# Fitting a minibinder to an SDR family oxidoreductase

The surface this binder covers belongs to an SDR family oxidoreductase from Alphaproteobacteria. It consists of a short strand, rich in alanine and valine, along with neighboring helices and loops that mix small nonpolar side chains with charged ones. The binder is a helical miniprotein of 84 residues.

Target sequence: MAHFFITGAARGIGRALASQALQRGRAVTVSVRAASDLSKVPDGVEAVVFDVRDDAAVATVAAGIDRPVDVLVNNAGVIGPARQSTLDMDFDGFAETLAINTLAPLRVSQAFLPLLRRSDRPRIVTISSAMGRLSYQKSDRIAYRASKAAVNKVMQGLATDLRSEGIAVQCVHPGWVRTDMGGPQADIDVAESAGGILDRAEALELVDTGSFVNYDGSTIDW

Starting binder: NRPRDDEVVREVREAIEYYARKGGFRDPRNRRFFASAILNIVRRAASSEARRRVERVLRRAAERDPSMRPVVEAILRGIERRAQ

Here is the predicted structure of the unmutated complex.
Amino acid sequence: MAHFFITGAARGIGRALASQALQRGRAVTVSVRAASDLSKVPDGVEAVVFDVRDDAAVATVAAGIDRPVDVLVNNAGVIGPARQSTLDMDFDGFAETLAINTLAPLRVSQAFLPLLRRSDRPRIVTISSAMGRLSYQKSDRIAYRASKAAVNKVMQGLATDLRSEGIAVQCVHPGWVRTDMGGPQADIDVAESAGGILDRAEALELVDTGSFVNYDGSTIDW
Amino acid sequence: NRPRDDEVVREVREAIEYYARKGGFRDPRNRRFFASAILNIVRRAASSEARRRVERVLRRAAERDPSMRPVVEAILRGIERRAQ
């Protein structure tokens, strides 16, 4: 039975990922930011508490897991500060956005390496965004966009460094999803996005490492 | 950034209730995850008073549910080491 670990599973895409992985017969462990969020986790998953920004908490939880992790999903993320234009920026909020969306996926991935190395088919999937594409010239939510561009490069680098260990690493665009982040005008619902992300995670092979893909398997440029 | 003392205690109670419902404290995985959650909460707490309140909540929980005694003792030792 493959074991999935999913960060940020109290709501939105993360909760749907956890629920659908469980429905597919996978073992699921999730993180939530605070113990008050534990009640929001789907029945049947195991839950732990850490904020992805908290190095010590992440390391402590990873050290306490006593089984392999076959798929790590870096899903925890934020939309950035209210003021995030290039001409009017909340720089503390920008730094916070980078800490959660860019640095934390690497931190969590590093802490979980011992668990991934115990898997017969280890995979790291990071939820990124088409909004981070450098070829896409919109500037709204620039802190968010920059954070997702940066995580794309960070995970591409991680994929290069882990290739010889047989650990595949991929970034996935979840679609424009009807969540608190994506809003009611978004293209797809949470269930469709989560299903596509799980399809990518389960199909991920080492030959695909270092790639950036749409949730539905279609091609997407960096 | 740091939670207030009342929030810290509430978080500890939520963790107790959750793991009690999800198979209880005879399950070694629940004990490890619970211990990790509590130690991380206490490490982020702003005051020694918050830490003492957490210790009291944990001791009372172990009195009500003896299956918690081993994990609560391990947590309290961990809190002591980090405070020093």

Each mutant is made from the best design so far, called the reference, and is compared with it. All structures and binding effects here are computed estimates, and only experiments could confirm them.

## 1. N40→F

The N40→F mutant is predicted to bind on par with the reference. In the binder's second helix, N40 rests against target A57. Phenylalanine keeps that contact and spreads across target V49, F50, D51 and D54. Elsewhere, binder E11 loses its hydrogen bonds to target A35 and S36, and binder R32 stops packing against target D66. Those losses may offset the wider coverage, and the substitution is not kept.

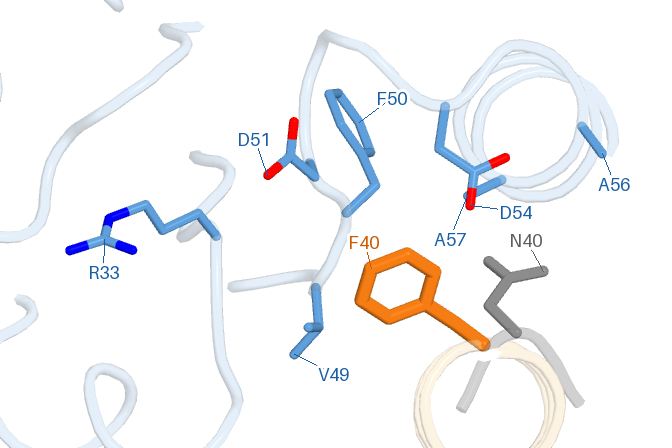
N40→F, with the old side chain in gray, the new one in orange, and target residues including V49, F50, D51, D54 and A57 in blue. Dashes in these pictures mark polar contacts in a single prediction; only those that persist from model to model count as bonds in the text.

## 2. A37→M

Modelling classes A37→M as affinity-preserving. Binder A37, also in helix 2, touches target V49, and the longer methionine reaches A35 and L38 as well. Binder R32 again loses its packing against target D66. There seems to be room for a larger nonpolar side chain but no net reward for it, so alanine stays.

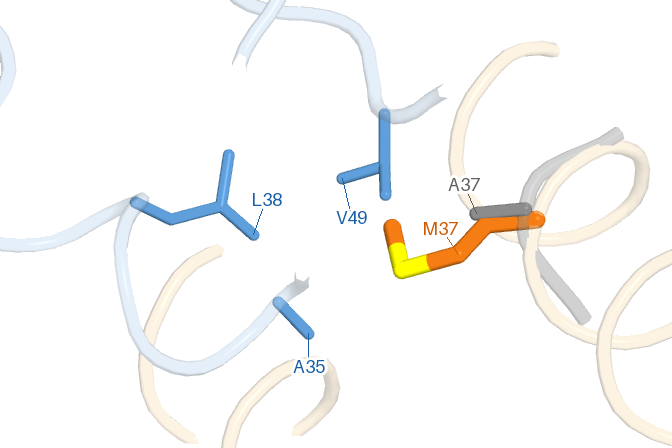
A37→M beside target A35, L38 and V49.

## 3. E11→N and R43→F

Following E11→N and R43→F, the target is expected to be bound less well than by the reference. Binder E11, in helix 1, lies against target A35 and hydrogen bonds to its backbone and to S36. Binder R43, in helix 2, forms a salt bridge with target D54.

The mutant cannot be placed reliably on the target, so its contacts are unknown. Asparagine may be too short to replace glutamate, and phenylalanine cannot form a salt bridge, but the two effects are not separated here. Both substitutions are dropped.

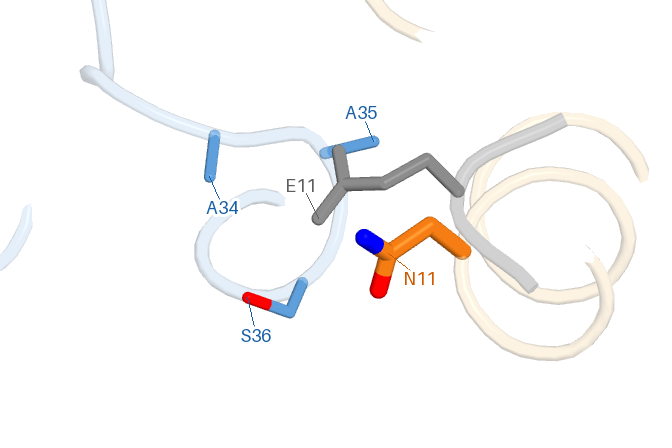
E11→N with target A34, A35 and S36.

## 4. E14→F and R43→I

My read on the prediction for E14→F with R43→I is that there is probably no real difference. In binder helix 1, E14 touches target S36, while phenylalanine covers A35 too. Isoleucine at 43 gives up the salt bridge to target D54 and finds no lasting partner. Packing against target D66 also passes from binder R32 to R29. A gain and a loss may be cancelling, or both substitutions may matter little. The reference stands.

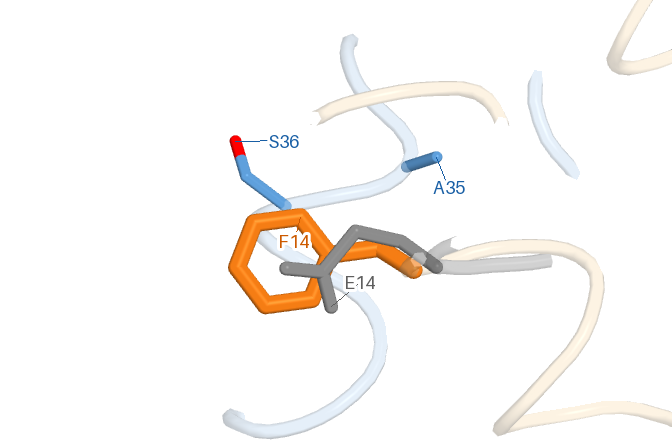
E14→F next to target A35 and S36.

## 5. Y18→D

The Y18→D mutant's predicted engagement with the target fades sharply. Binder Y18 extends from helix 1 to lie against target L38 and A47. Aspartate swaps that broad ring for a short, charged group that is costly to bury on a nonpolar surface. This is a plausible cause, though the mutant has no trustworthy bound structure to check it against. Tyrosine stays.

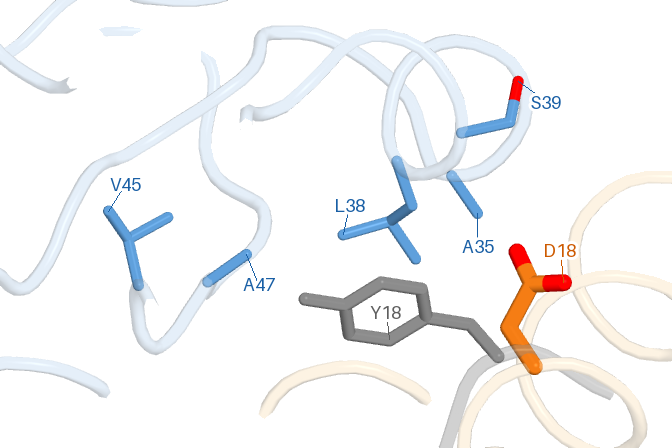
Y18→D laid onto the earlier design's pose, with target A35, L38, S39, V45 and A47.

## 6. F33→R and R43→G

The mutant carrying F33→R and R43→G is predicted to bind more weakly than the reference. Binder F33, in helix 2, nestles against target V48 and I65, which are unlikely to welcome a charged arginine. Glycine at 43 removes the side chain that pairs with target D54 and may loosen the helix. The mutant's placement is uncertain, and either substitution could be responsible. Neither is kept.

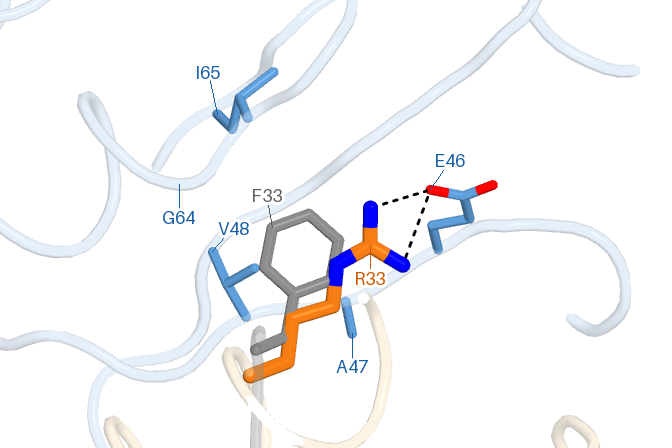
F33→R among target E46, A47, V48, G64 and I65.

## 7. E14→L

Modelling marks E14→L as strongly affinity-enhancing. Where the binder's glutamate touches target S36, leucine fits against both A35 and S36. Binder R29 also gains a salt bridge to target D66.

Leucine favors helices and can probably cover these small residues without the cost of taking a charge out of water. Phenylalanine reaches the same residues in mutant 4 with no net gain, so either shape matters or R43→I masks a benefit there. The E14→L mutant becomes the reference.

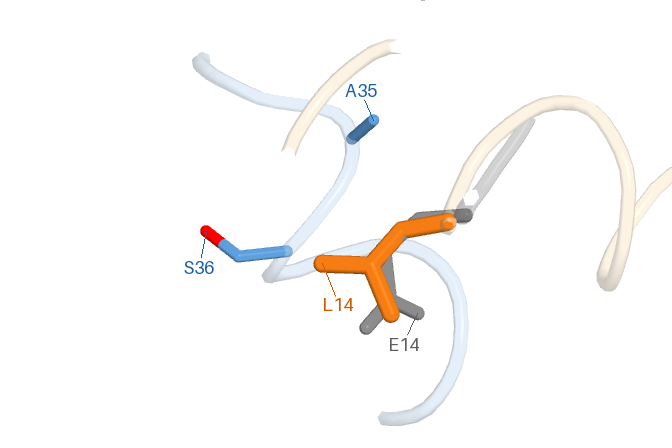
E14→L next to target A35 and S36.

## 8. F33→S and N40→F

With F33→S and N40→F, the target is predicted to be bound far less well than by the reference. Binder F33 sits against target E46, V48 and I65, whereas serine only grazes A47 and V48. Binder F40 again extends from target A57 across V49, F50, D51 and D54. Since N40→F alone is about neutral in the starting design, suspicion falls on the missing ring at 33, or on the combination. The pair is discarded.

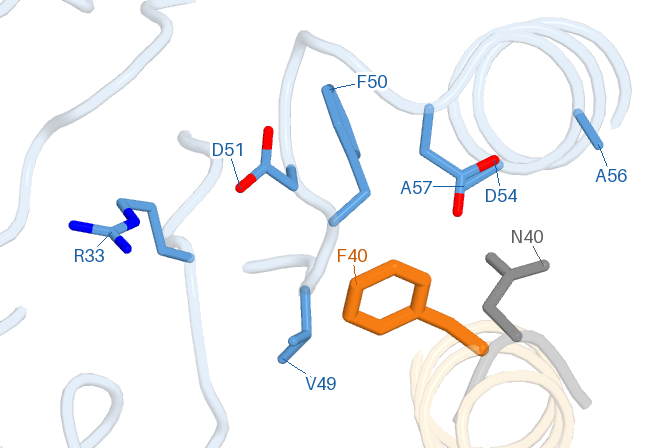
N40→F with target residues including V49, F50, D51, D54 and A57.

## 9. E80→A

For E80→A, I read the computed result as probably no real change in affinity. The position lies in binder helix 4, where neither glutamate nor alanine keeps in contact with the target. Alanine suits a helix and leaves the interface alone, which fits the result. The reference is unchanged.

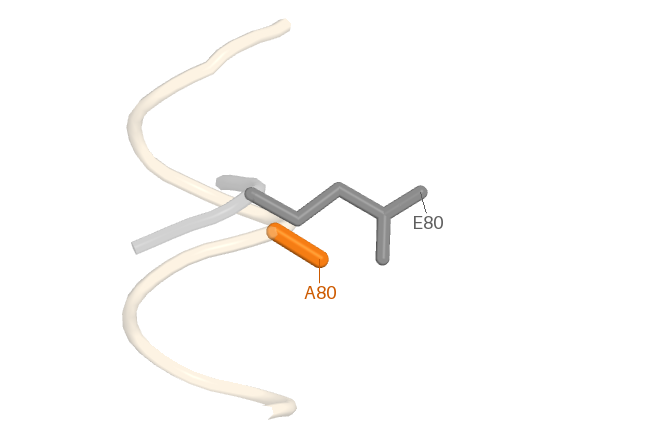
E80→A, with no target residue near enough to draw.

## 10. Y18→H

The Y18→H mutant's modelled hold on the target weakens. Histidine at binder position 18 still meets target L38 but loses tyrosine's contact with A47. As with aspartate, a smaller and more polar side chain seems a poor replacement for a ring that spans the target's helix and strand. Tyrosine is retained.

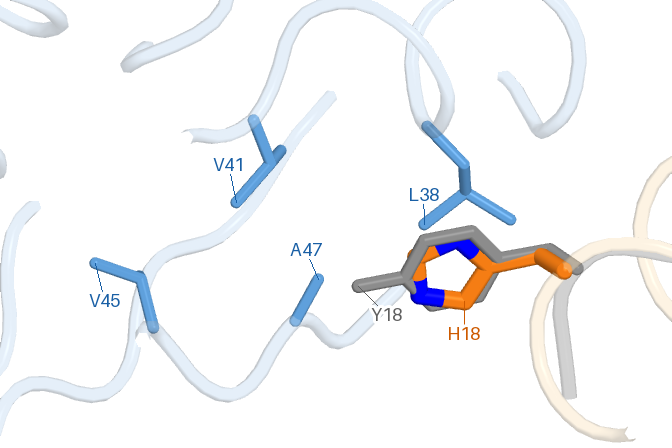
Y18→H with target L38, V41, V45 and A47.

## 11. R77→A and R82→Q

The mutant with R77→A and R82→Q is expected to bind more strongly than the reference. Both positions are in binder helix 4, with no sustained target contact before or after. At the interface, binder R29 loses a salt bridge to target E46, so the contacts do not explain the gain. An effect on the binder's fold or overall charge is possible, and neither substitution can be credited alone. Both join E14→L in the new reference.

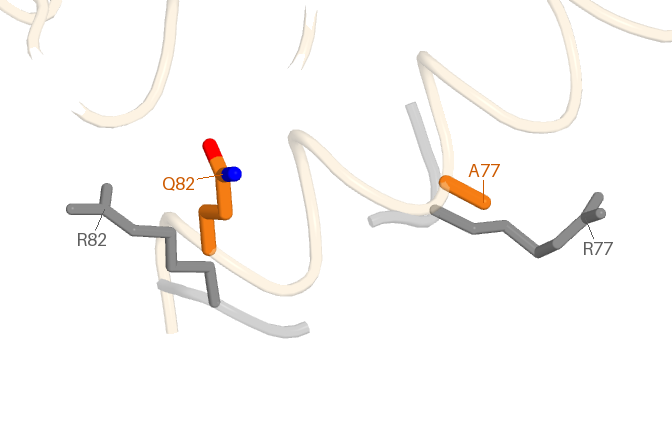
R77→A and R82→Q, with no target residue close enough to show.

## 12. R44→Q

R44→Q comes out as affinity-preserving in the prediction. Binder R44, in helix 2, only brushes target D51 and D54, while glutamine makes a hydrogen bond to D54. Binder E11 meanwhile stops packing against target S36. A surface hydrogen bond competes with water, which may be why this one adds little. The substitution is not carried forward.

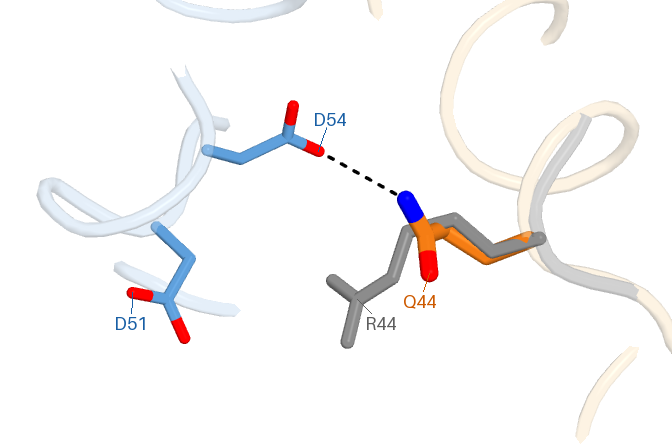
R44→Q beside target D51 and D54.

## 13. E63→R and P70→E

Following E63→R and P70→E, the target is predicted to be bound about as well as by the reference. These positions lie in binder helices 3 and 4, and neither the old nor the new side chains engage the target steadily. A charge reversal and the loss of a proline appear tolerable together away from the interface. The reference stays.

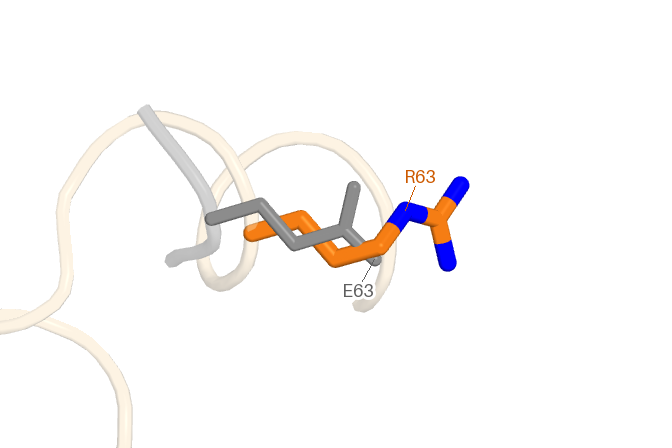
E63→R, with no target residue within drawing range.

## 14. F33→S and N40→F on the current reference

My read on the prediction for F33→S with N40→F, now alongside R77→A and R82→Q, is a large loss in affinity. Serine at binder position 33 trades packing against target V48 and I65 for faint contact with A47 and V48. Binder F40 spreads over the same patch as before, and binder R29 loses its salt bridge to target D66. The result echoes mutant 8, and the pair is dropped again.

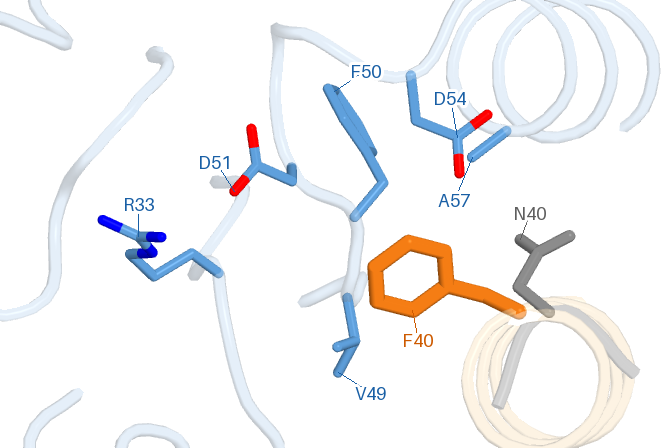
N40→F with target R33, V49, F50, D51, D54 and A57.

## 15. F33→S and R60→E

With F33→S and R60→E, predicted engagement with the target holds steady. Binder S33 again gives up the packing against target V48 and I65 and only skims A47 and V48. Position 60, in binder helix 3, has no lasting target contact either way. Binder R29 gains packing against target E46, while binder E11 loses it against target S36.

Losing the ring at 33 is therefore not always costly. R60→E may compensate indirectly, or serine may hurt mainly when paired with F40; the contacts do not settle it. Neither substitution is kept.

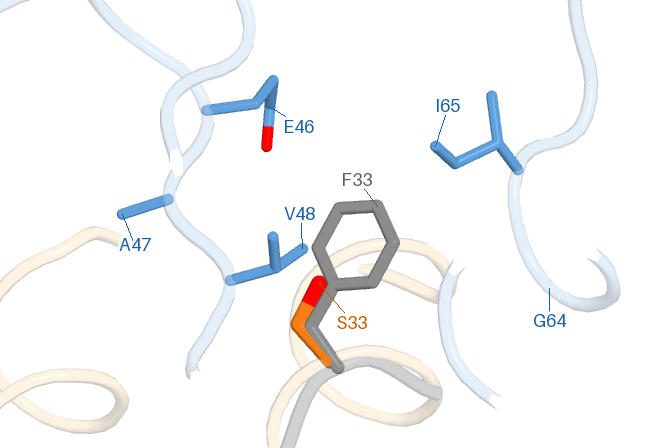
F33→S among target E46, A47, V48, G64 and I65.

## What this target wants from a binder

The best design overall is mutant 11, which carries E14→L, R77→A and R82→Q. It is predicted to bind far better than the starting design, and its interface is modelled with confidence.

Final binder: NRPRDDEVVREVRLAIEYYARKGGFRDPRNRRFFASAILNIVRRAASSEARRRVERVLRRAAERDPSMRPVVEAILAGIERQAQ

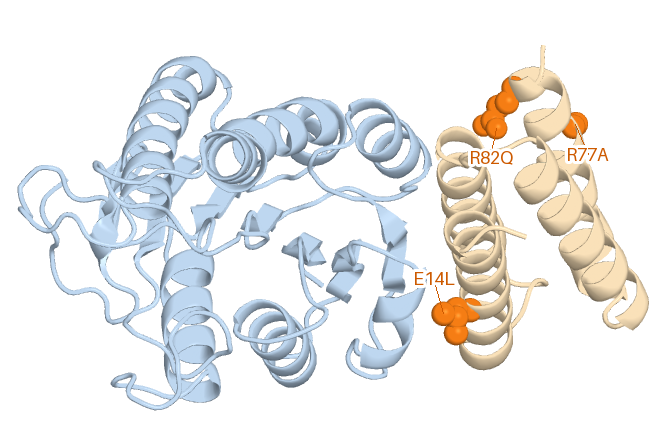
The final complex, with the target in pale blue, the binder in pale orange, and side chains that differ from the start as orange spheres.

Binder helices 1 and 2 carry the interface. On helix 1, the predictions favor leucine at 14 over target A35 and S36, and a large aromatic side chain, tyrosine, at 18 against target L38, V41 and A47. Hydrogen bonds to the target backbone surround them: binder E11 to A35 and S36, binder Y19 to A47, and binder K22 to V45.

On helix 2, the favored design keeps phenylalanine at 33 against target V48 and I65. Binder R29 and R32 pair with target D66, and binder R43 with target D54, though no mutant isolates the worth of these salt bridges. Small residues suffice at binder positions 37 and 40, where added bulk widens contact without a predicted gain. Replacing the helix 4 arginines at 77 and 82 together is also favored, for reasons the interface does not reveal.

The predictions argue against aspartate or histidine at 18, and against the pairs E11→N with R43→F, F33→R with R43→G, and especially F33→S with N40→F. Serine at 33 is tolerated alongside R60→E, but phenylalanine remains the safer predicted choice.